# Designing a minibinder for a Bacillota large polyvalent protein-associated domain-containing protein

Our target was a large polyvalent protein-associated domain-containing protein from Bacillota, possibly just one domain of it.

Target sequence: MSPDELISIPEEPSRLLHYIGTDEWARPVYQDQYGKLWKDVELGDFEIPHLHSAVGNEFDGEPDMPIRKPFRILTDKPKNPYEFQYMMLSRLQSDCEYYLNYGNRCTGHLYYHNESKQIAAMKKLWNEFPDDGKPEWLTWKQILEYEKAMCSDTK

Starting binder: SAEFFKKMASDENMAALIKEVQKRNPDFSAKDIAKHGGQAQVLIKKPIRQGYSDENILFLLKDKAEKNPRKSAIVEVLEKKYEEAQ

This is the structural model for those sequences.
Amino acid sequence: MSPDELISIPEEPSRLLHYIGTDEWARPVYQDQYGKLWKDVELGDFEIPHLHSAVGNEFDGEPDMPIRKPFRILTDKPKNPYEFQYMMLSRLQSDCEYYLNYGNRCTGHLYYHNESKQIAAMKKLWNEFPDDGKPEWLTWKQILEYEKAMCSDTK
Amino acid sequence: SAEFFKKMASDENMAALIKEVQKRNPDFSAKDIAKHGGQAQVLIKKPIRQGYSDENILFLLKDKAEKNPRKSAIVEVLEKKYEEAQ
């Protein structure tokens, strides 16, 4: 191609993206101005998301073709440096609640299948948070209340 | 430490894992298992980079796969291999 064959190509419109949620496999999901869904297959790990289309244009659709056009994020996923720790602790608490209130104290409903192990894991994970990262929805007092209710010999 | 999952997250080991899951689950689409396996590899690599332990990575995988039979099939084989390595 000679230098004289360079021509100006009109700028294509960028896809304008709004974060609409995170799917079950922890992929941030965005929607563009045309209603198309895009998933970050690198789970928000990079400054620039690695976006792929969603099969069937469905929130639950698996990632398919990589985005090939420029895009801008207008609304992004809120930052949460403790996202995975919160998920783990929330699951452990939810298991305890079900065990006590609906599961007839069956240890099969606990992630660790054992009351003492469940509580020990909750304590360990809770203590790994810095003071400013402790979840507002679970206090140390509540963990001790679960321990008393689940691990007591008062039968 | 993430010693087990650092090893498992290689392309070679994930490909072998996917084949084992497909063999154990012939009623599931082989293509679907391969796609879910590739995404499981990404879901393993991110918490490794953030310093999570093998136990925490397994927890995350099990929690996220719980309601999807194809993803659960992958995580079940991962858990078995993790337990065998202990």

Every structure and every effect of a sequence change described here was inferred by computation, not measured.

## 1. N56Q and E66R

Our model suggested that the binder replacements N56Q and E66R left recognition of the target about unchanged, so the starting binder remained our reference, the best design so far. Both sat in helix 4. Glutamine rested against target M88, just as asparagine had. E66 had formed a salt bridge with target R91, and arginine put a like charge there instead. Perhaps that bridge was dispensable because binder D63 also paired with R91.

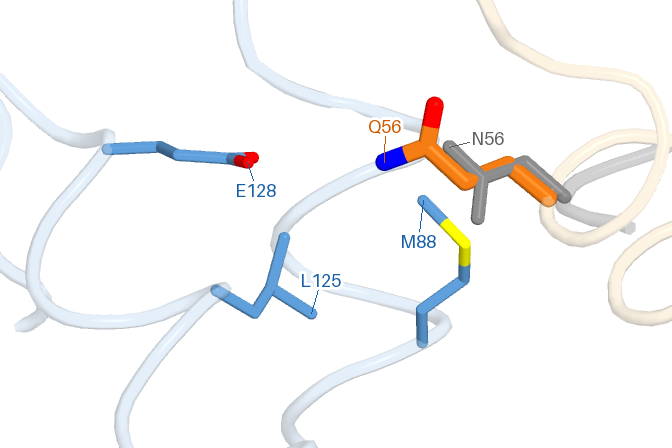
N56Q near target M88, L125 and E128, with the old side chain gray, the new one orange and target residues blue. In every panel, a dashed line is a polar contact in that particular model; a bond that most other predictions lack is treated as absent in the text.

## 2. H36A and F59M

There was reason to expect that H36A with F59M made binding much weaker. In helix 3, H36 had leaned on target E62. In helix 4, F59 had nestled among target M88, R91, L92 and Y111. With both rings gone, the binder could not be placed reliably, and this design alone could not tell us which loss mattered.

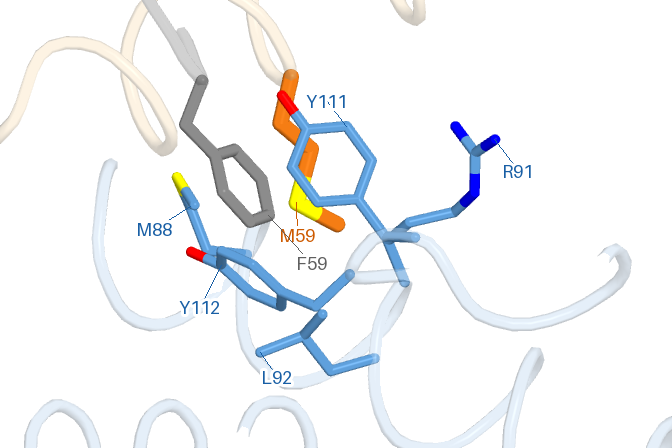
F59M with target M88, R91, L92, Y111 and Y112.

## 3. F59M

The binder bearing only F59M was predicted to stick far worse than the reference. Again no dependable arrangement emerged, so this replacement was enough by itself. Methionine is hydrophobic, but it is also narrow and flexible. We can infer that the patch around target M88 and Y111 preferred the broad, rigid face of phenylalanine.

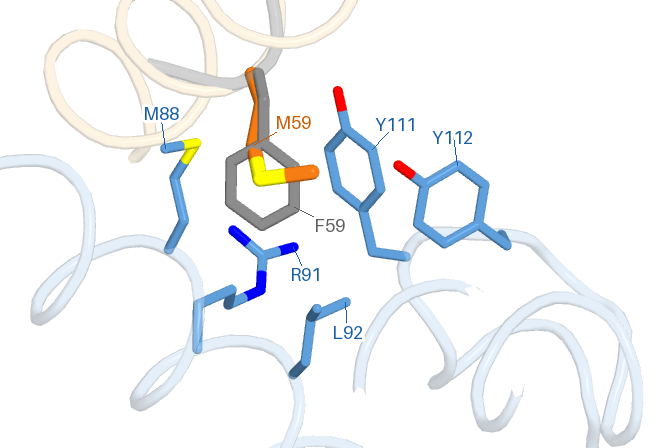
F59M, laid onto the earlier design's pose, with target M88, R91, L92, Y111 and Y112.

## 4. R49K and Q50E

With R49K and Q50E, predicted affinity rose above the reference. Both positions lay in helix 3. Lysine preserved the salt bridge that arginine had made with target D45. Next door, Q50 had only grazed target F84, whereas E50 settled against it, presumably through the carbon portion of its side chain. That closer fit may have helped, although neither replacement was tried alone. Both were carried forward in the new reference.

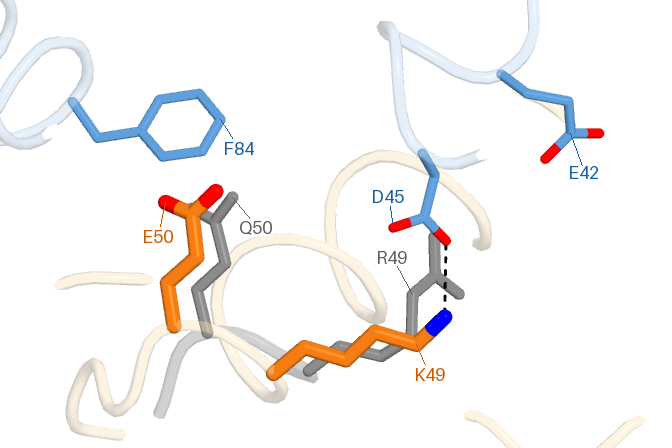
R49K and Q50E with target E42, D45 and F84.

## 5. L60F and D63E

Our model suggested that L60F with D63E greatly hindered recognition. In helix 4, L60 had touched target F84 and M88; phenylalanine kept F84 but traded M88 for M87. E63 retained the salt bridge to target R91, while its packing also moved to M87.

Elsewhere, binder K71 gained a salt bridge to target E24, but binder K35 and Q39 lost hydrogen bonds to target P63, W25 and E62. The two larger side chains may have nudged the binder out of position.

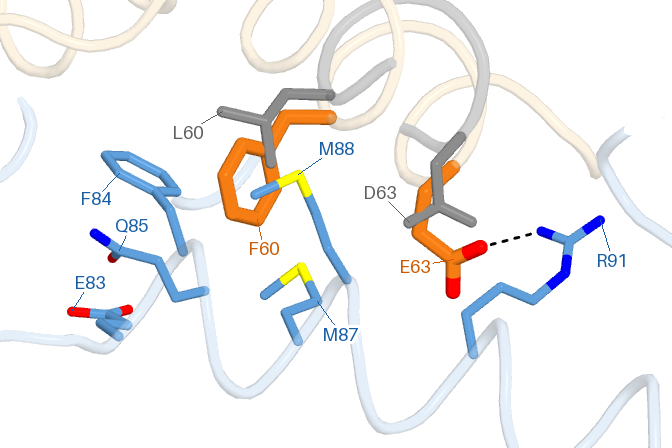
L60F and D63E with target F84, M87, M88 and R91.

## 6. K64H

We had reason to expect much weaker binding with K64H. From helix 4, lysine had lain along target W25, A26 and M87 and hydrogen-bonded to the backbone of E24. With histidine, the placement of the binder became uncertain. A short, mostly neutral ring probably could not supply both the long greasy stem and the polar tip.

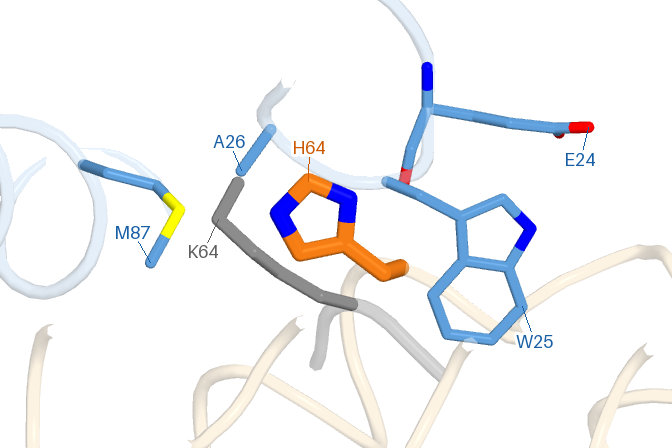
K64H with target E24, W25, A26 and M87.

## 7. Q39T

The Q39T binder was predicted to hold the target less well than the reference. Q39, in helix 3, had touched target W25, made a backbone hydrogen bond with it, and also hydrogen-bonded to target R27 and E62. Threonine kept only the packing on W25, and binder K46 lost its packing against target L43. A short, branched side chain seemed unable to reach glutamine's polar partners.

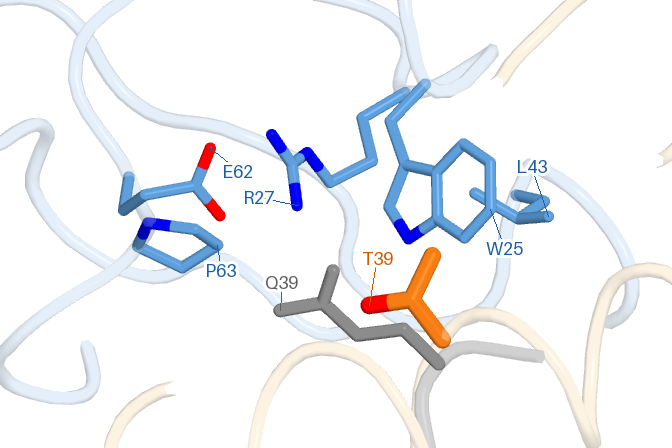
Q39T with target W25, R27, L43, E62 and P63.

## 8. L60F

With L60F alone, affinity probably sank below the reference. The ring again exchanged target M88 for M87. Binder Y52 and K71 each picked up a polar contact, but Q39 lost its hydrogen bonds to target W25 and E62, and binder L43 left target F84. Leucine apparently fitted this space better. The drop was smaller than in design 5, suggesting that D63E had added a cost there.

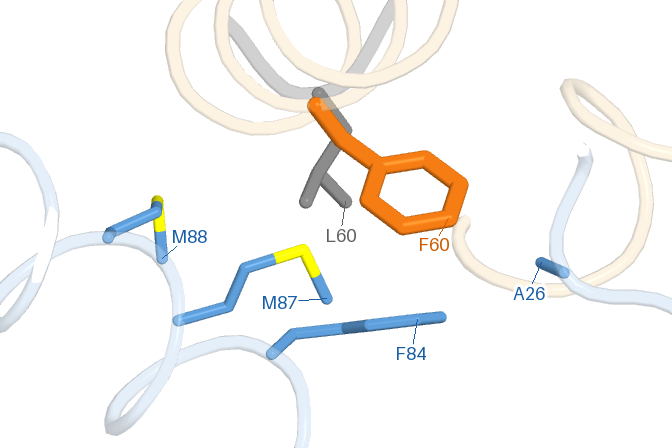
L60F with target A26, F84, M87 and M88.

## 9. D63N and K71R

Our model suggested that D63N with K71R hindered recognition. Asparagine reduced the salt bridge with target R91 to a hydrogen bond. In helix 5, arginine did what lysine had done, lying against target W25 and pairing with E62 near the like-charged R27. A few contacts elsewhere disappeared, including binder L60's with target M88. Losing the negative charge at 63 was a plausible cause, but we could not separate the two replacements.

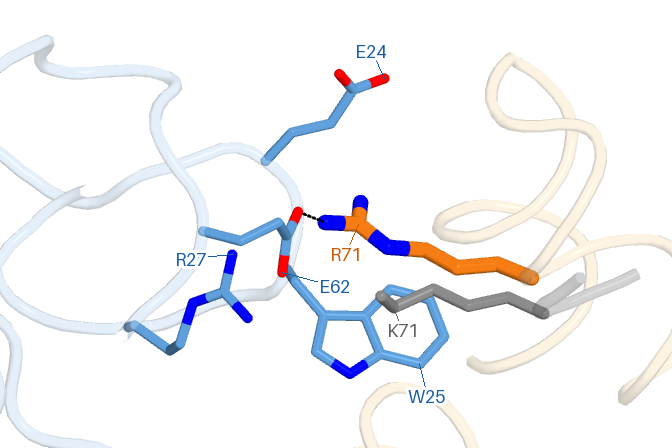
K71R with target E24, W25, R27 and E62.

## 10. E50M and K64R

There was reason to expect that E50M with K64R made binding neither stronger nor weaker, so the reference stood. Methionine met target F84 as glutamate had. Arginine gave up the backbone hydrogen bond to target E24 and the contact with A26, but lay along E24, W25 and M87. Binder Q39 and L60 also shed some contacts. Recalling the histidine, we can infer that position 64 needed a long, positive side chain more than that particular hydrogen bond.

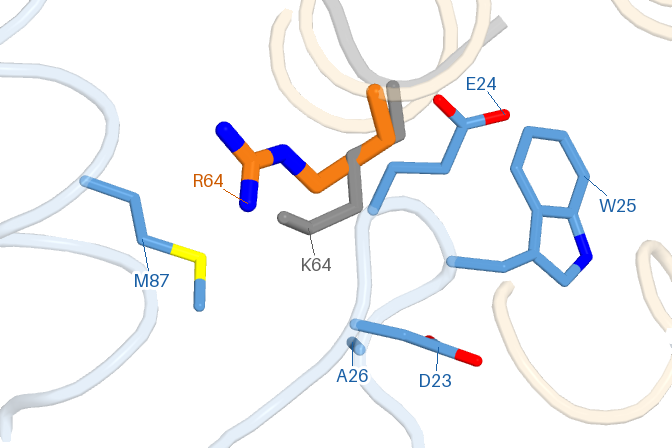
K64R with target D23, E24, W25, A26 and M87.

## 11. Y52N

The binder carrying Y52N was predicted to stick far worse than the reference. From the loop between helices 3 and 4, tyrosine had covered target F84, Q85 and M88. With asparagine, no trustworthy complex emerged. A small polar amide probably could not replace an aromatic ring over this largely hydrophobic stretch of target helix.

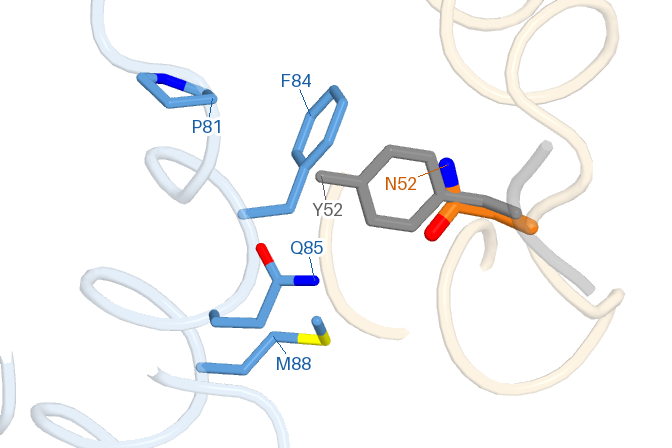
Y52N with target P81, F84, Q85 and M88.

## 12. Q39R and E50D

With Q39R and E50D, predicted affinity fell far below the reference. Arginine still touched target W25 but made none of glutamine's hydrogen bonds. Aspartate, one carbon shorter than glutamate, found no lasting partner. Binder L43 and K46 also left target F84, and binder K35 lost a hydrogen bond. New contacts from binder Y52 and L60 apparently did not compensate, and either replacement could have contributed.

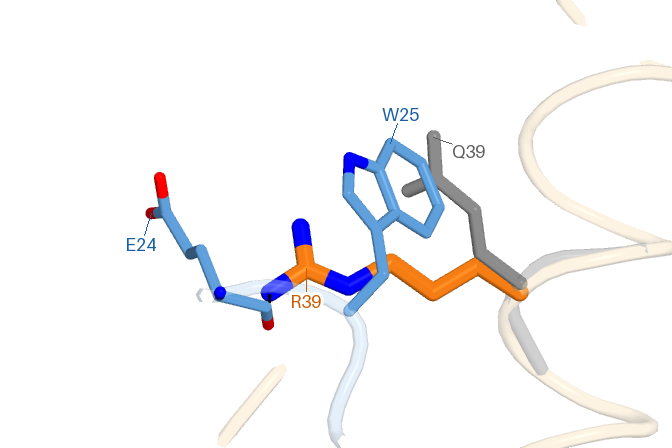
Q39R, with the old binder laid onto the new pose, beside target E24 and W25.

## 13. K49E and D63E

Our model suggested that K49E with D63E severely impaired recognition. Binder K49 and D63 had formed salt bridges with target D45 and R91, and now the complex could not be modelled with confidence. Glutamate at 49 would be expected to repel D45, while glutamate at 63 kept the charge but added length. D63E had appeared in another large drop, so we could not blame the charge reversal alone.

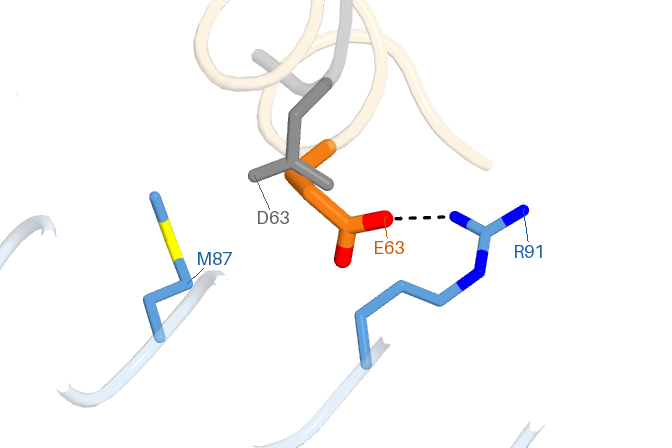
D63E with target M87 and R91.

## 14. N56D and L58E

We had reason to expect that N56D with L58E made binding much weaker. In helix 4, position 56 still rested on target M88, and position 58 still only brushed target Y111. Farther away, binder Q39 lost two hydrogen bonds and binder L43 left target F84. The local contacts did not explain so large an effect. A charge beside M88 may have been costly, or losing leucine may have unsettled the binder's fold.

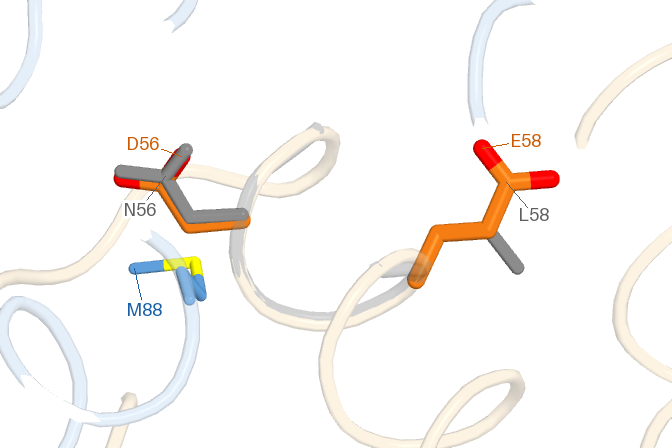
N56D and L58E with target M88.

## 15. K62E

The K62E binder was predicted to grip the target far less well than the reference. In helix 4, lysine had lain against target Y111. Glutamate kept that contact and even added a hydrogen bond, while binder K71 gained a salt bridge to target E24. Binder Q39 lost its bond to target E62, and binder L43 again left target F84. These shifts hardly accounted for the drop, though a negative charge beside binder D63 and E66 may have been unfavorable.

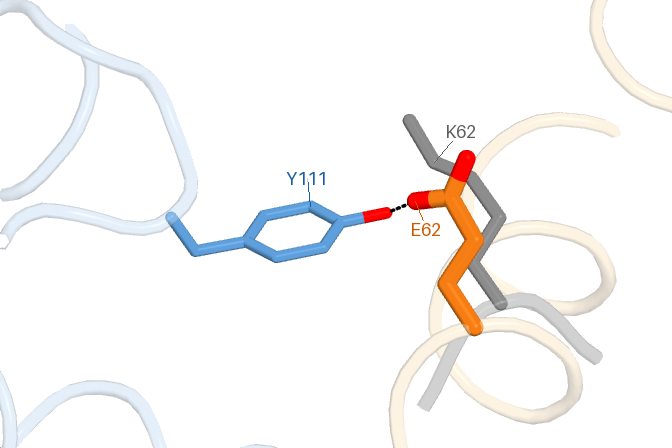
K62E with target Y111.

## 16. P47L

With P47L, affinity probably climbed above the reference. Both proline and leucine touched target F84 from helix 3, but leucine offers a larger hydrophobic surface and restores a backbone NH, which may have let the helix sit better.

Around it, binder K46 gained a salt bridge to target D45 as K49 lost its own. Binder L61 reached target W25, and binder K64 reached target F84, while Q39 gave up its packing on W25 and its bond to target E62. P47L was carried forward in the new reference.

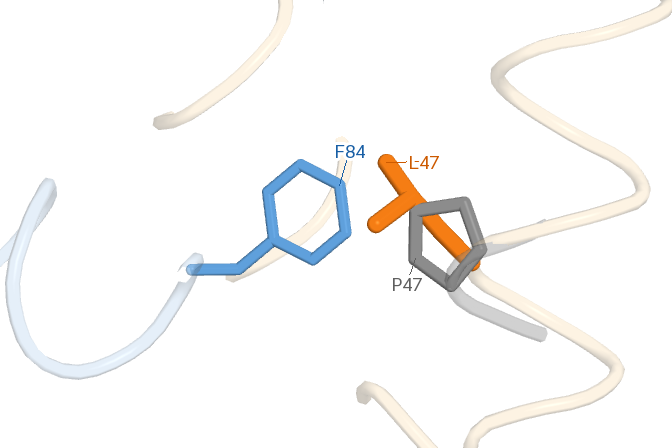
P47L with target F84.

## 17. L61W

Our model suggested that L61W strongly hindered recognition. Like leucine, tryptophan met target W25 from helix 4. But binder K64 lost both W25 and F84, gaining target M87, and binder Q39 lost its backbone hydrogen bond to W25. Although binder A40 now touched W25, the bulky indole seemed to have crowded out more useful neighbors.

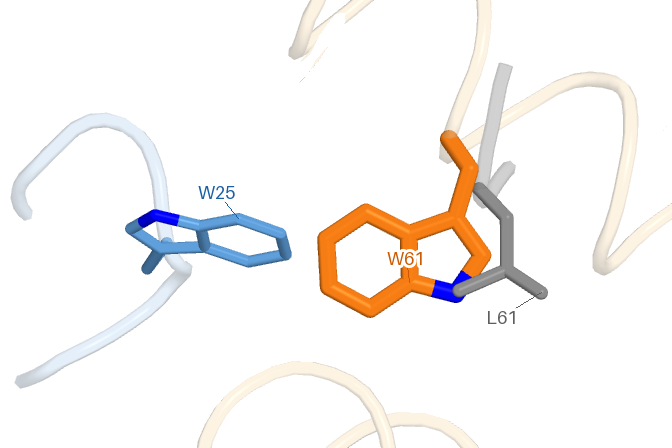
L61W with target W25.

## 18. Q39R

There was reason to expect that Q39R alone made binding weaker. Glutamine's hydrogen bonds with target W25 and R27 vanished. Arginine touched target V41 instead and brought its positive charge close to R27. Taken with the threonine result, this pointed to a neutral side chain with enough reach to hydrogen-bond.

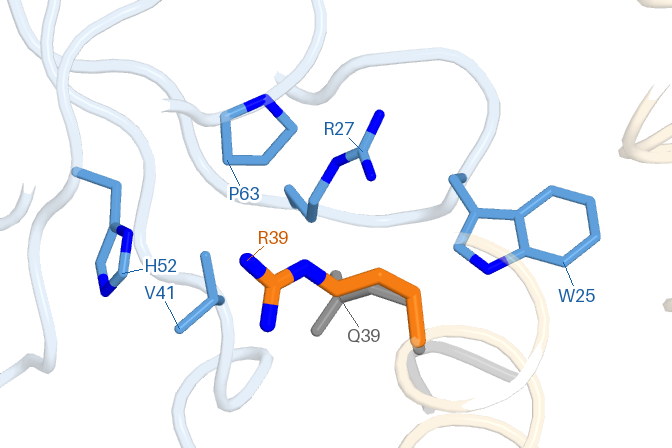
Q39R with target W25, R27, V41, H52 and P63.

## What the predictions favored

The best binder overall was design 16, carrying P47L, R49K and Q50E. It was predicted to bind far better than the starting binder, with a confidently modelled interface.

Final binder: SAEFFKKMASDENMAALIKEVQKRNPDFSAKDIAKHGGQAQVLIKKLIKEGYSDENILFLLKDKAEKNPRKSAIVEVLEKKYEEAQ

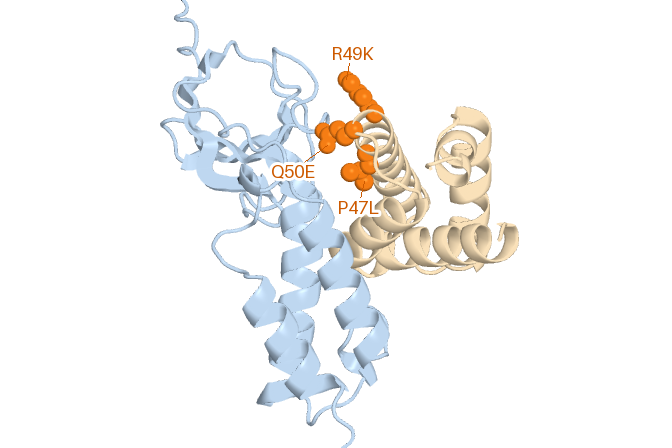
The final complex, with the target pale blue, the binder pale orange and side chains that differ from the start as orange spheres.

Above all, the predictions favored well-fitted hydrophobic cover for the target helix bearing F84 and M88. That meant aromatic rings at binder positions 52 and 59, and leucines at 47 and 60. Around target W25, they favored leucine at 61, a long positive side chain at 64, and glutamine at 39, which also reached target R27.

Among the charges, they favored keeping binder K62 beside target Y111 and, more tentatively, D63 opposite target R91 and a lysine near target D45. Binder positions 50 and 66 looked more forgiving. Indeed, E50 ended up near the like-charged D45, so its earlier contact with F84 did not appear essential.

The changes to avoid, by these predictions, were removing the rings at 52 or 59, forcing larger rings into 60 or 61, shortening 39 or 64, and putting arginine at 39. New negative charges along helix 4 also looked risky, even when one brought an extra hydrogen bond.